An aspartate on a loop of the target, a GNAT family acetyltransferase from prophage PSPPH06 of Pseudomonadota, meets both helices of a 63-residue minibinder, whose tail stretches across neighbouring strands and aromatic side chains. All structures and outcomes here are computed, with each design judged at its modelled interface rather than measured.

Target: MEIEQITHLPPQMAALEKEAVAEGFRFLTRLISDWNSGATRFDAPGECLMAAYLSQQLVGIGGMSVDPFTPIRTGRLRHMYVTPTSRGQQVGRRLINALLAHASMHFESVRLYTDTFGGTAFYLRCGFARTEDAQATHIVQLRKL

Starting binder: NEEPVPAGMSPEEAARARELMRLRRLVRRLQRSGKYPPEKVDALARRIREAFGDDADVPGPPQ

Backbone model:
């Protein structure tokens, strides 16, 4: 499995977006729209977009942006998706590890919002803590040495 | 206190953002209560996403 930072949307993104829509999620549709218009390119300090490949197939994506609600040294995990057929193979965890490593150079913490039972459980297993904030369900503090 | 919203919102946009935040808190409370099947709570979350547009930072199922 290969995790890489991407600077252009891969051609396989359209297939991944269709899978997300079939599961009732529109955030990849938003990602593609905002990318194509130039509104969001994940190119500010601390920001990135990461793709996961298994045998050269795009199986997952995740993004890091500045947190729009608490932007001072706070990152926002965005657009995390793993295709159903590749779940249970550590794709999401490897994406999280790469995104947090990149974020640690620029942010003190990372927040996210998830509204599914599975998403909630996953981020706890990845070391995030629950928060009571209305704009975020989970937070992790980034360590520095 | 009122949940903070991004600066530059119209009153209508701010009210819609507050209602979305209220509904997100409801979903979170239902998840933690343990009283409802996970699939029913996930279906409610989907209805909220559909009603407000899925332009929030809701991650998909990431495993």
């Amino acid at each position: 499995m290969e995790i890489e930072q991407i600077t252009h949307l891969p051609p396989q993104m359209a297939a991944l977006e269709k899978e997300a829509v079939a599961e009732g999620f529109r955030f990849l549709t938003r990602l593609i729209s905002d990318w194509n218009s130039g509104a969001t390119r994940f190119d500010a300090p601390g920001e990135c977009l990461m793709a996961a490949y298994l045998s050269q197939q795009l199986v997952g994506i995740g993004g890091m942006s500045v947190d729009p609600f608490t932007p001072i040294r706070t990152g926002r995990l965005r657009h995390m998706y793993v295709t159903p057929t590749s779940r249970g193979q550590q794709v999401g965890r490897r994406l999280i590890n790469a995104l947090l490593a990149h974020a640690s150079m620029h942010f003190e913490s990372v927040r996210l919002y998830t509204d599914t039972f599975g998403g909630t459980a996953f981020y706890l297993r990845c070391g995030f803590a629950r928060t009571e904030d209305a704009q975020a369900t989970h937070i992790v503090q980034l360590r520095k040495l | 206190n009122e949940e903070p919203v991004p600066a530059g919102m119209s009153p209508e946009e701010a009210a819609r953002a507050r209602e979305l935040m209220r509904l997100r808190r409801l979903v979170r409370r239902l998840q933690r209560s343990g009283k409802y099947p996970p699939e029913k709570v996930d279906a409610l979350a989907r209805r909220i996403r559909e009603a407000f547009g899925d332009d929030a930072d809701v991650p998909g199922p990431p495993q």

That aspartate, target D115, contacts binder Q31 in the first helix and A45 and R49 in the second. Each mutant is built on, and compared with, the best design so far.

## Mutant 1

What does V58F/P59N do in the binder's tail?

Prediction: It is expected to help, and both mutations are kept. Valine lay against target T114, whereas phenylalanine reaches target F27, plausibly a good pairing of rings. Position 59 makes only glancing contact before and after, and neither mutation can be credited alone.

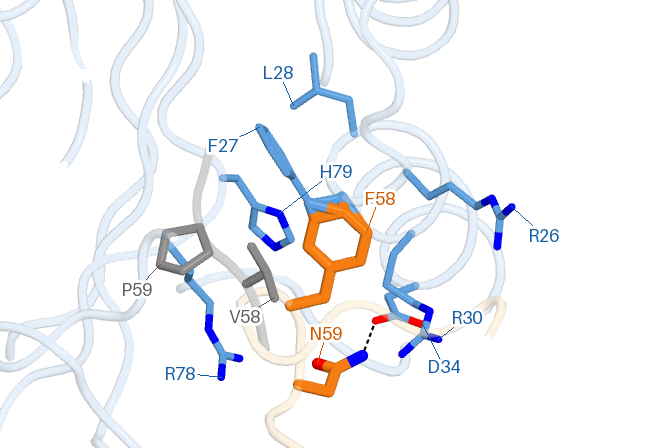
V58F/P59N near target F27, R78 and H79, with old side chains gray, new ones orange and target residues blue. The close-ups each come from a single predicted structure, whose polar contacts are dashed; some don't hold up in repeat predictions, and the text doesn't count them.

## Mutant 2

How does A45V/G60D, in the second helix and tail, fare?

Prediction: It comes out far behind and is dropped. Binder A45 rested against target D115, while G60 had no stable partner. The mutant cannot be placed reliably, so crowding at these small residues is only a guess.

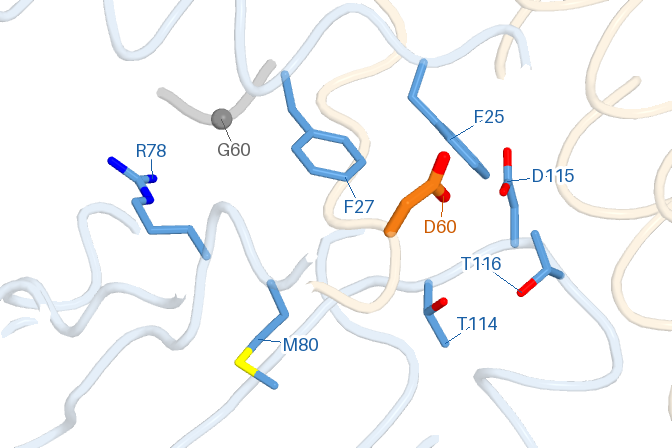
G60D overlaid on the earlier pose, near target F25, M80 and D115.

## Mutant 3

What follows from E3Q/A56Y, in loops toward opposite ends of the binder?

Prediction: The pair is predicted to boost binding and is carried forward. Position 3 still only grazes the target. Where alanine had no lasting contact, tyrosine lies against target R30 and H79 and hydrogen-bonds to target D34, making it the likelier contributor.

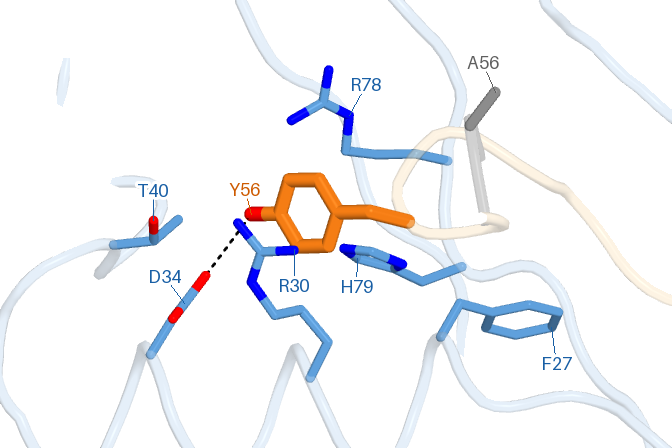
A56Y beside target R30, D34 and H79.

## Mutant 4

Does the first helix benefit from A17L/Q31M?

Prediction: The pair is expected to hurt and is discarded. Position 17 stays clear of the target. Methionine fills the glutamine's place but cannot replace its hydrogen bonds to target T120 and the D115 backbone, which may explain the loss.

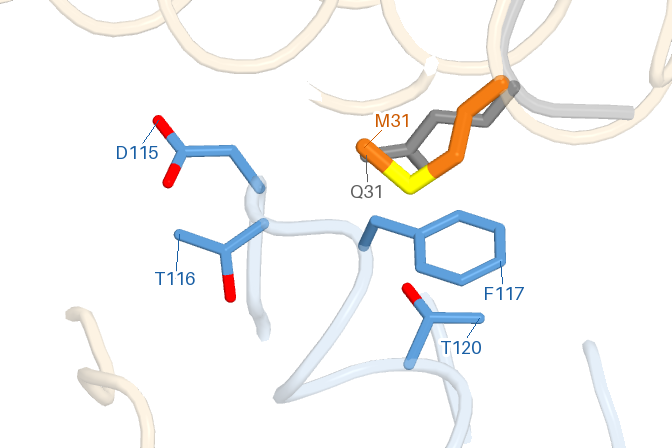
Q31M among target D115, T116, F117 and T120.

## Mutant 5

What happens when M21R/Y56E adds charges to the first helix and tail?

Prediction: This mutant comes out ahead and becomes the best design so far. Binder position 21 loses contact with target A134. Glutamate gives up the tyrosine's bond to target D34 but keeps a backbone bond to target H79 and stays against target R30, whose positive charge may suit it. Binder F58 also regains target F27, a contact lost in mutant 3.

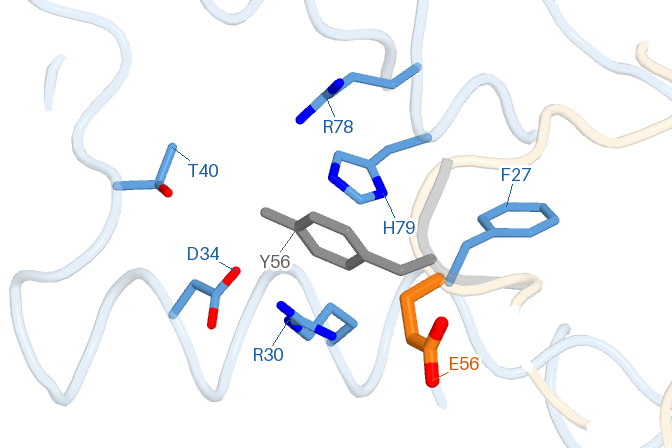
Y56E near target R30, D34 and H79.

## Mutant 6

How do the larger hydrophobic side chains of A45I/D55F perform?

Prediction: They are predicted to diminish binding sharply and are left out. Binder D55 only brushed target R26 and F27, and the mutant has no dependable pose. As with valine, a branched residue at 45 may be too bulky beside target D115.

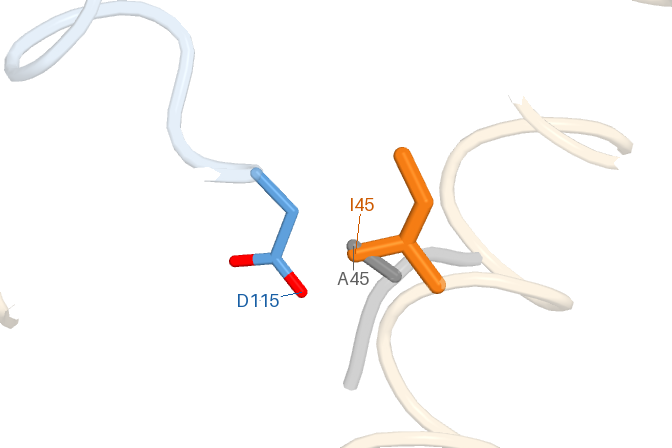
A45I next to target D115.

## Mutant 7

What comes of adding lysines to the second helix and tail with E50K/N59K?

Prediction: The mutant falls far behind and is set aside. Binder E50 hardly reached target R26, but N59 by now hydrogen-bonds to the target backbone at L77 through M80 and Y113. A long, charged lysine probably cannot copy that amide, though no trustworthy pose shows this.

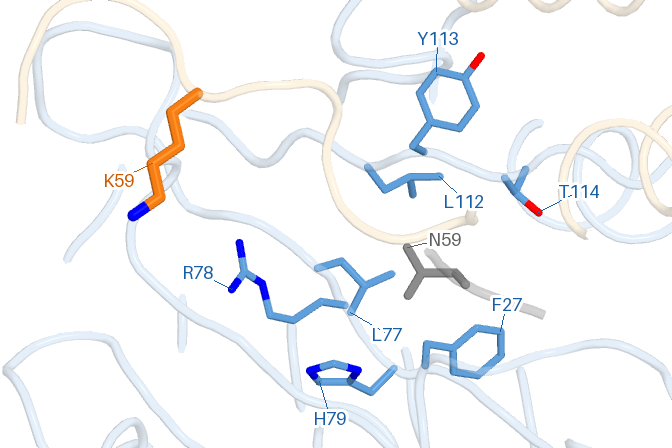
N59K overlaid on the earlier pose, near target L77, R78 and Y113.

## Mutant 8

Where does F58E/N59P leave the design?

Prediction: It lands far behind, so neither mutation stays. Glutamate loses the phenylalanine's contact with target F27 and puts a negative charge near target D115. Proline touches target T114 and Y123 but cannot donate the asparagine's hydrogen bonds. Either change could be costly.

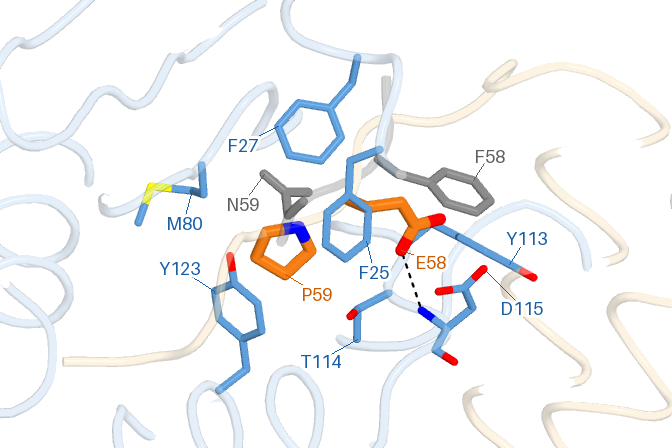
F58E/N59P among target F27, Y113, D115 and Y123.

## Mutant 9

How does the second helix respond to A45E/R46F?

Prediction: The pair is expected to hurt greatly and is dropped. No reliable pose emerges. Glutamate may crowd or repel target D115, and phenylalanine cannot reproduce the arginine's hydrogen bond to the backbone of target A22.

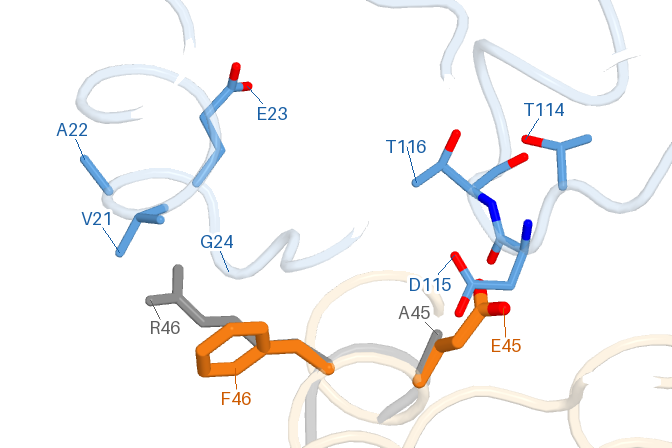
A45E/R46F overlaid on the earlier pose, near target A22, G24 and D115.

## Mutant 10

What if lysine is paired with leucine, in E50L/N59K?

Prediction: A large loss of binding is expected, and neither is kept. Leucine finds no steady partner. Lysine lies against target F27 and gives up the asparagine's bonds to the target backbone, pointing to position 59 as the likelier cause.

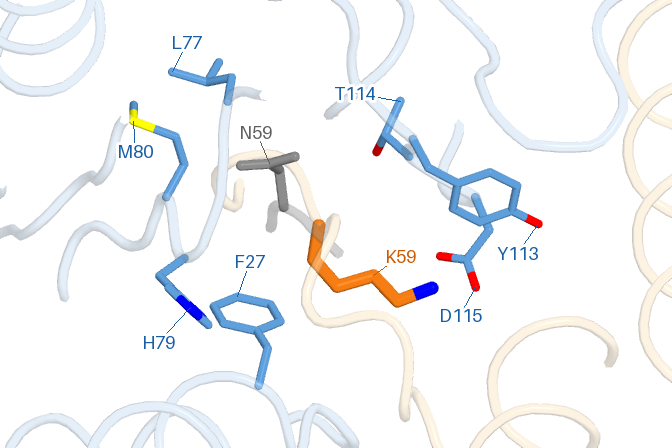
N59K near target F27, H79 and Y113.

## Mutant 11

What is the effect of the adjacent tail mutations N59P/G60D?

Prediction: They are predicted to diminish binding greatly and are discarded. The pose shifts, and aspartate bonds to the backbone of target V91 and G92. That apparently cannot repay losing the asparagine's network and the glycine's backbone bond with target M80.

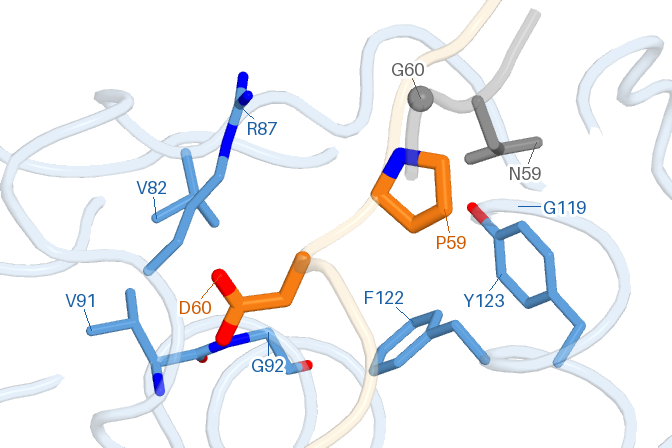
N59P/G60D near target V91, G92, F122 and Y123.

## Mutant 12

How does F58Y/N59E, with shapes closer to those it replaces, compare?

Prediction: It comes out far behind and is not adopted. Tyrosine stays against target Y113 and D115 but loses target F27 and the backbone bond with H79. Glutamate retains only part of the asparagine's network, perhaps because a carboxylate, unlike an amide, cannot donate hydrogen bonds.

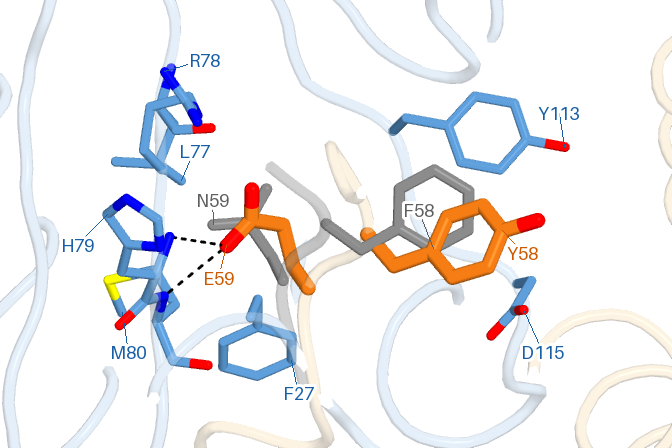
F58Y/N59E among target F27, H79, M80 and Y113.

## Mutant 13

What does Q31M/D55I bring to the first helix and tail?

Prediction: It is expected to hurt considerably and is left out. Isoleucine, like the aspartate before it, only skims the target. Methionine again forfeits the glutamine's hydrogen bonds, here to target D115, T116 and T120. This suggests a polar site, although Q31M is never tested alone.

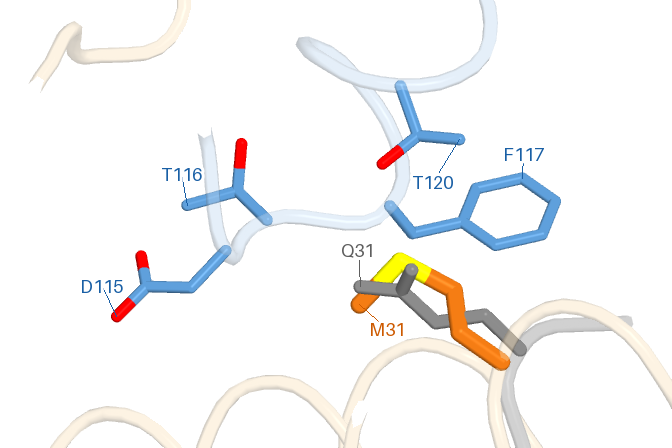
Q31M beside target D115, T116, F117 and T120.

## Mutant 14

What happens when E56Y/F58V restores two earlier tail residues?

Prediction: Predicted binding diminishes steeply, and both are dropped. Tyrosine now bonds to target D115 instead of lying against target R30. Valine keeps only target Y113 among the phenylalanine's partners. Since mutant 3 accommodates Y56, losing F58 is the more probable cause.

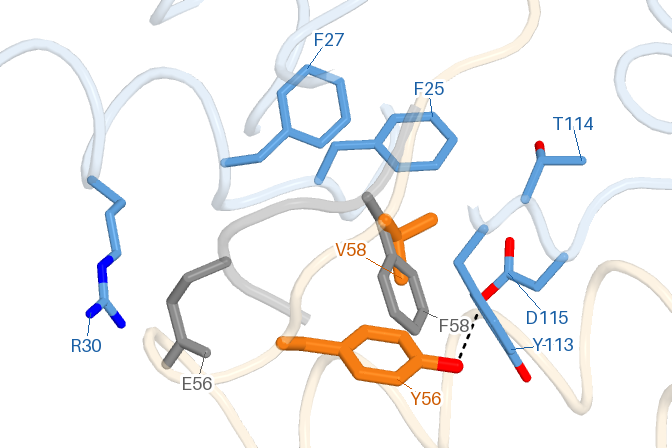
E56Y/F58V near target F27, R30, Y113 and D115.

## Mutant 15

How do the two tyrosines of R46Y/G60Y fare?

Prediction: They come out far behind and are not retained. Binder Y46 still touches target G24 but loses the bond to target A22. Binder Y60 keeps the backbone bond with target M80 and adds contacts including target F25, which binder P61 loses. The extra bulk may unsettle the tail.

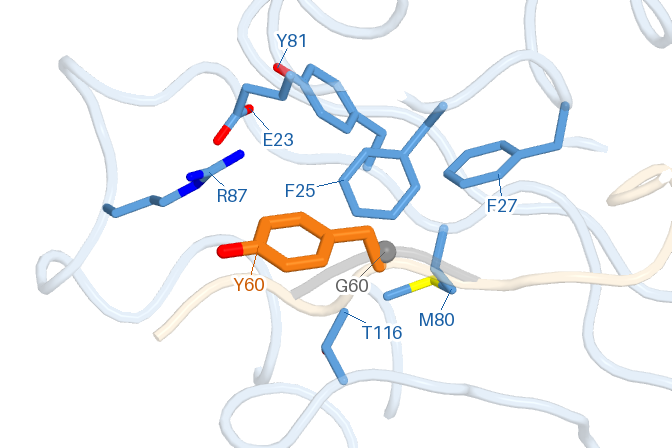
G60Y among target F25, F27, M80, Y81 and R87.

## Mutant 16

What results from F58Y/Q63E in the tail?

Prediction: The pair is expected to hurt substantially and is set aside. Tyrosine keeps the phenylalanine's contacts, while glutamate stays on target F122 and adds a salt bridge to target R125. Binder E56, D57 and N59 lose some packing, but the contacts do not clearly explain so large a drop.

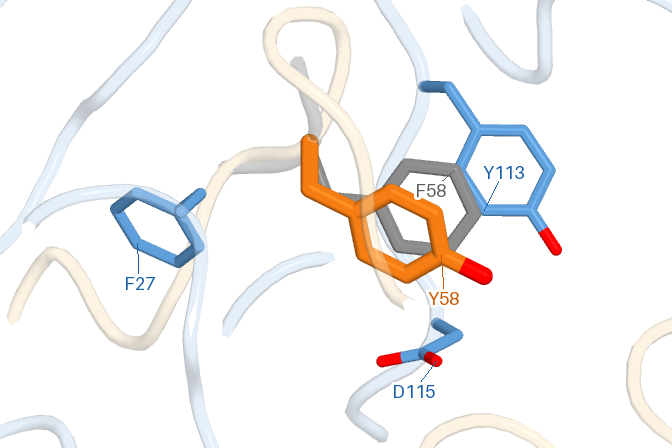
F58Y beside target F27, Y113 and D115.

## What the target wants

The best design overall is mutant 5, which comes out far ahead of the start in the prediction and carries E3Q/M21R/A56E/V58F/P59N.

Final binder: NEQPVPAGMSPEEAARARELRRLRRLVRRLQRSGKYPPEKVDALARRIREAFGDDEDFNGPPQ

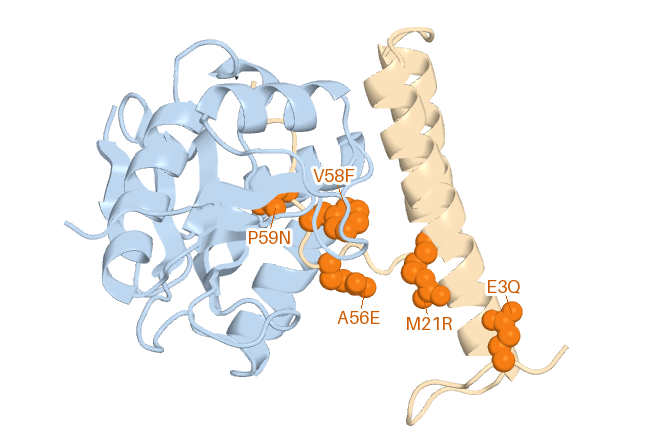
The final complex, with the target pale blue, the binder pale orange and side chains that differ from the start as orange spheres.

The predictions favor a tail that hydrogen-bonds along the target's backbone, though paired mutations make each preference an inference. They favor phenylalanine at 58 against target F27 and Y113, asparagine at 59 beside target L77 through M80, and glycine at 60. Acidic residues at 56 and 57 sit by target arginines, and prolines at 61 and 62 meet target aromatic rings.

In the helices, the favored design has glutamine's amide at 31, a small alanine at 45 and a hydrogen-bonding arginine at 46. Binder R28 and R49, never varied, hold the target's backbone and D115 respectively. The predictions argue against bulk at 45 or 60, acids beside target D115, even tyrosine in place of F58, and trading hydrogen bonds for hydrophobic contact.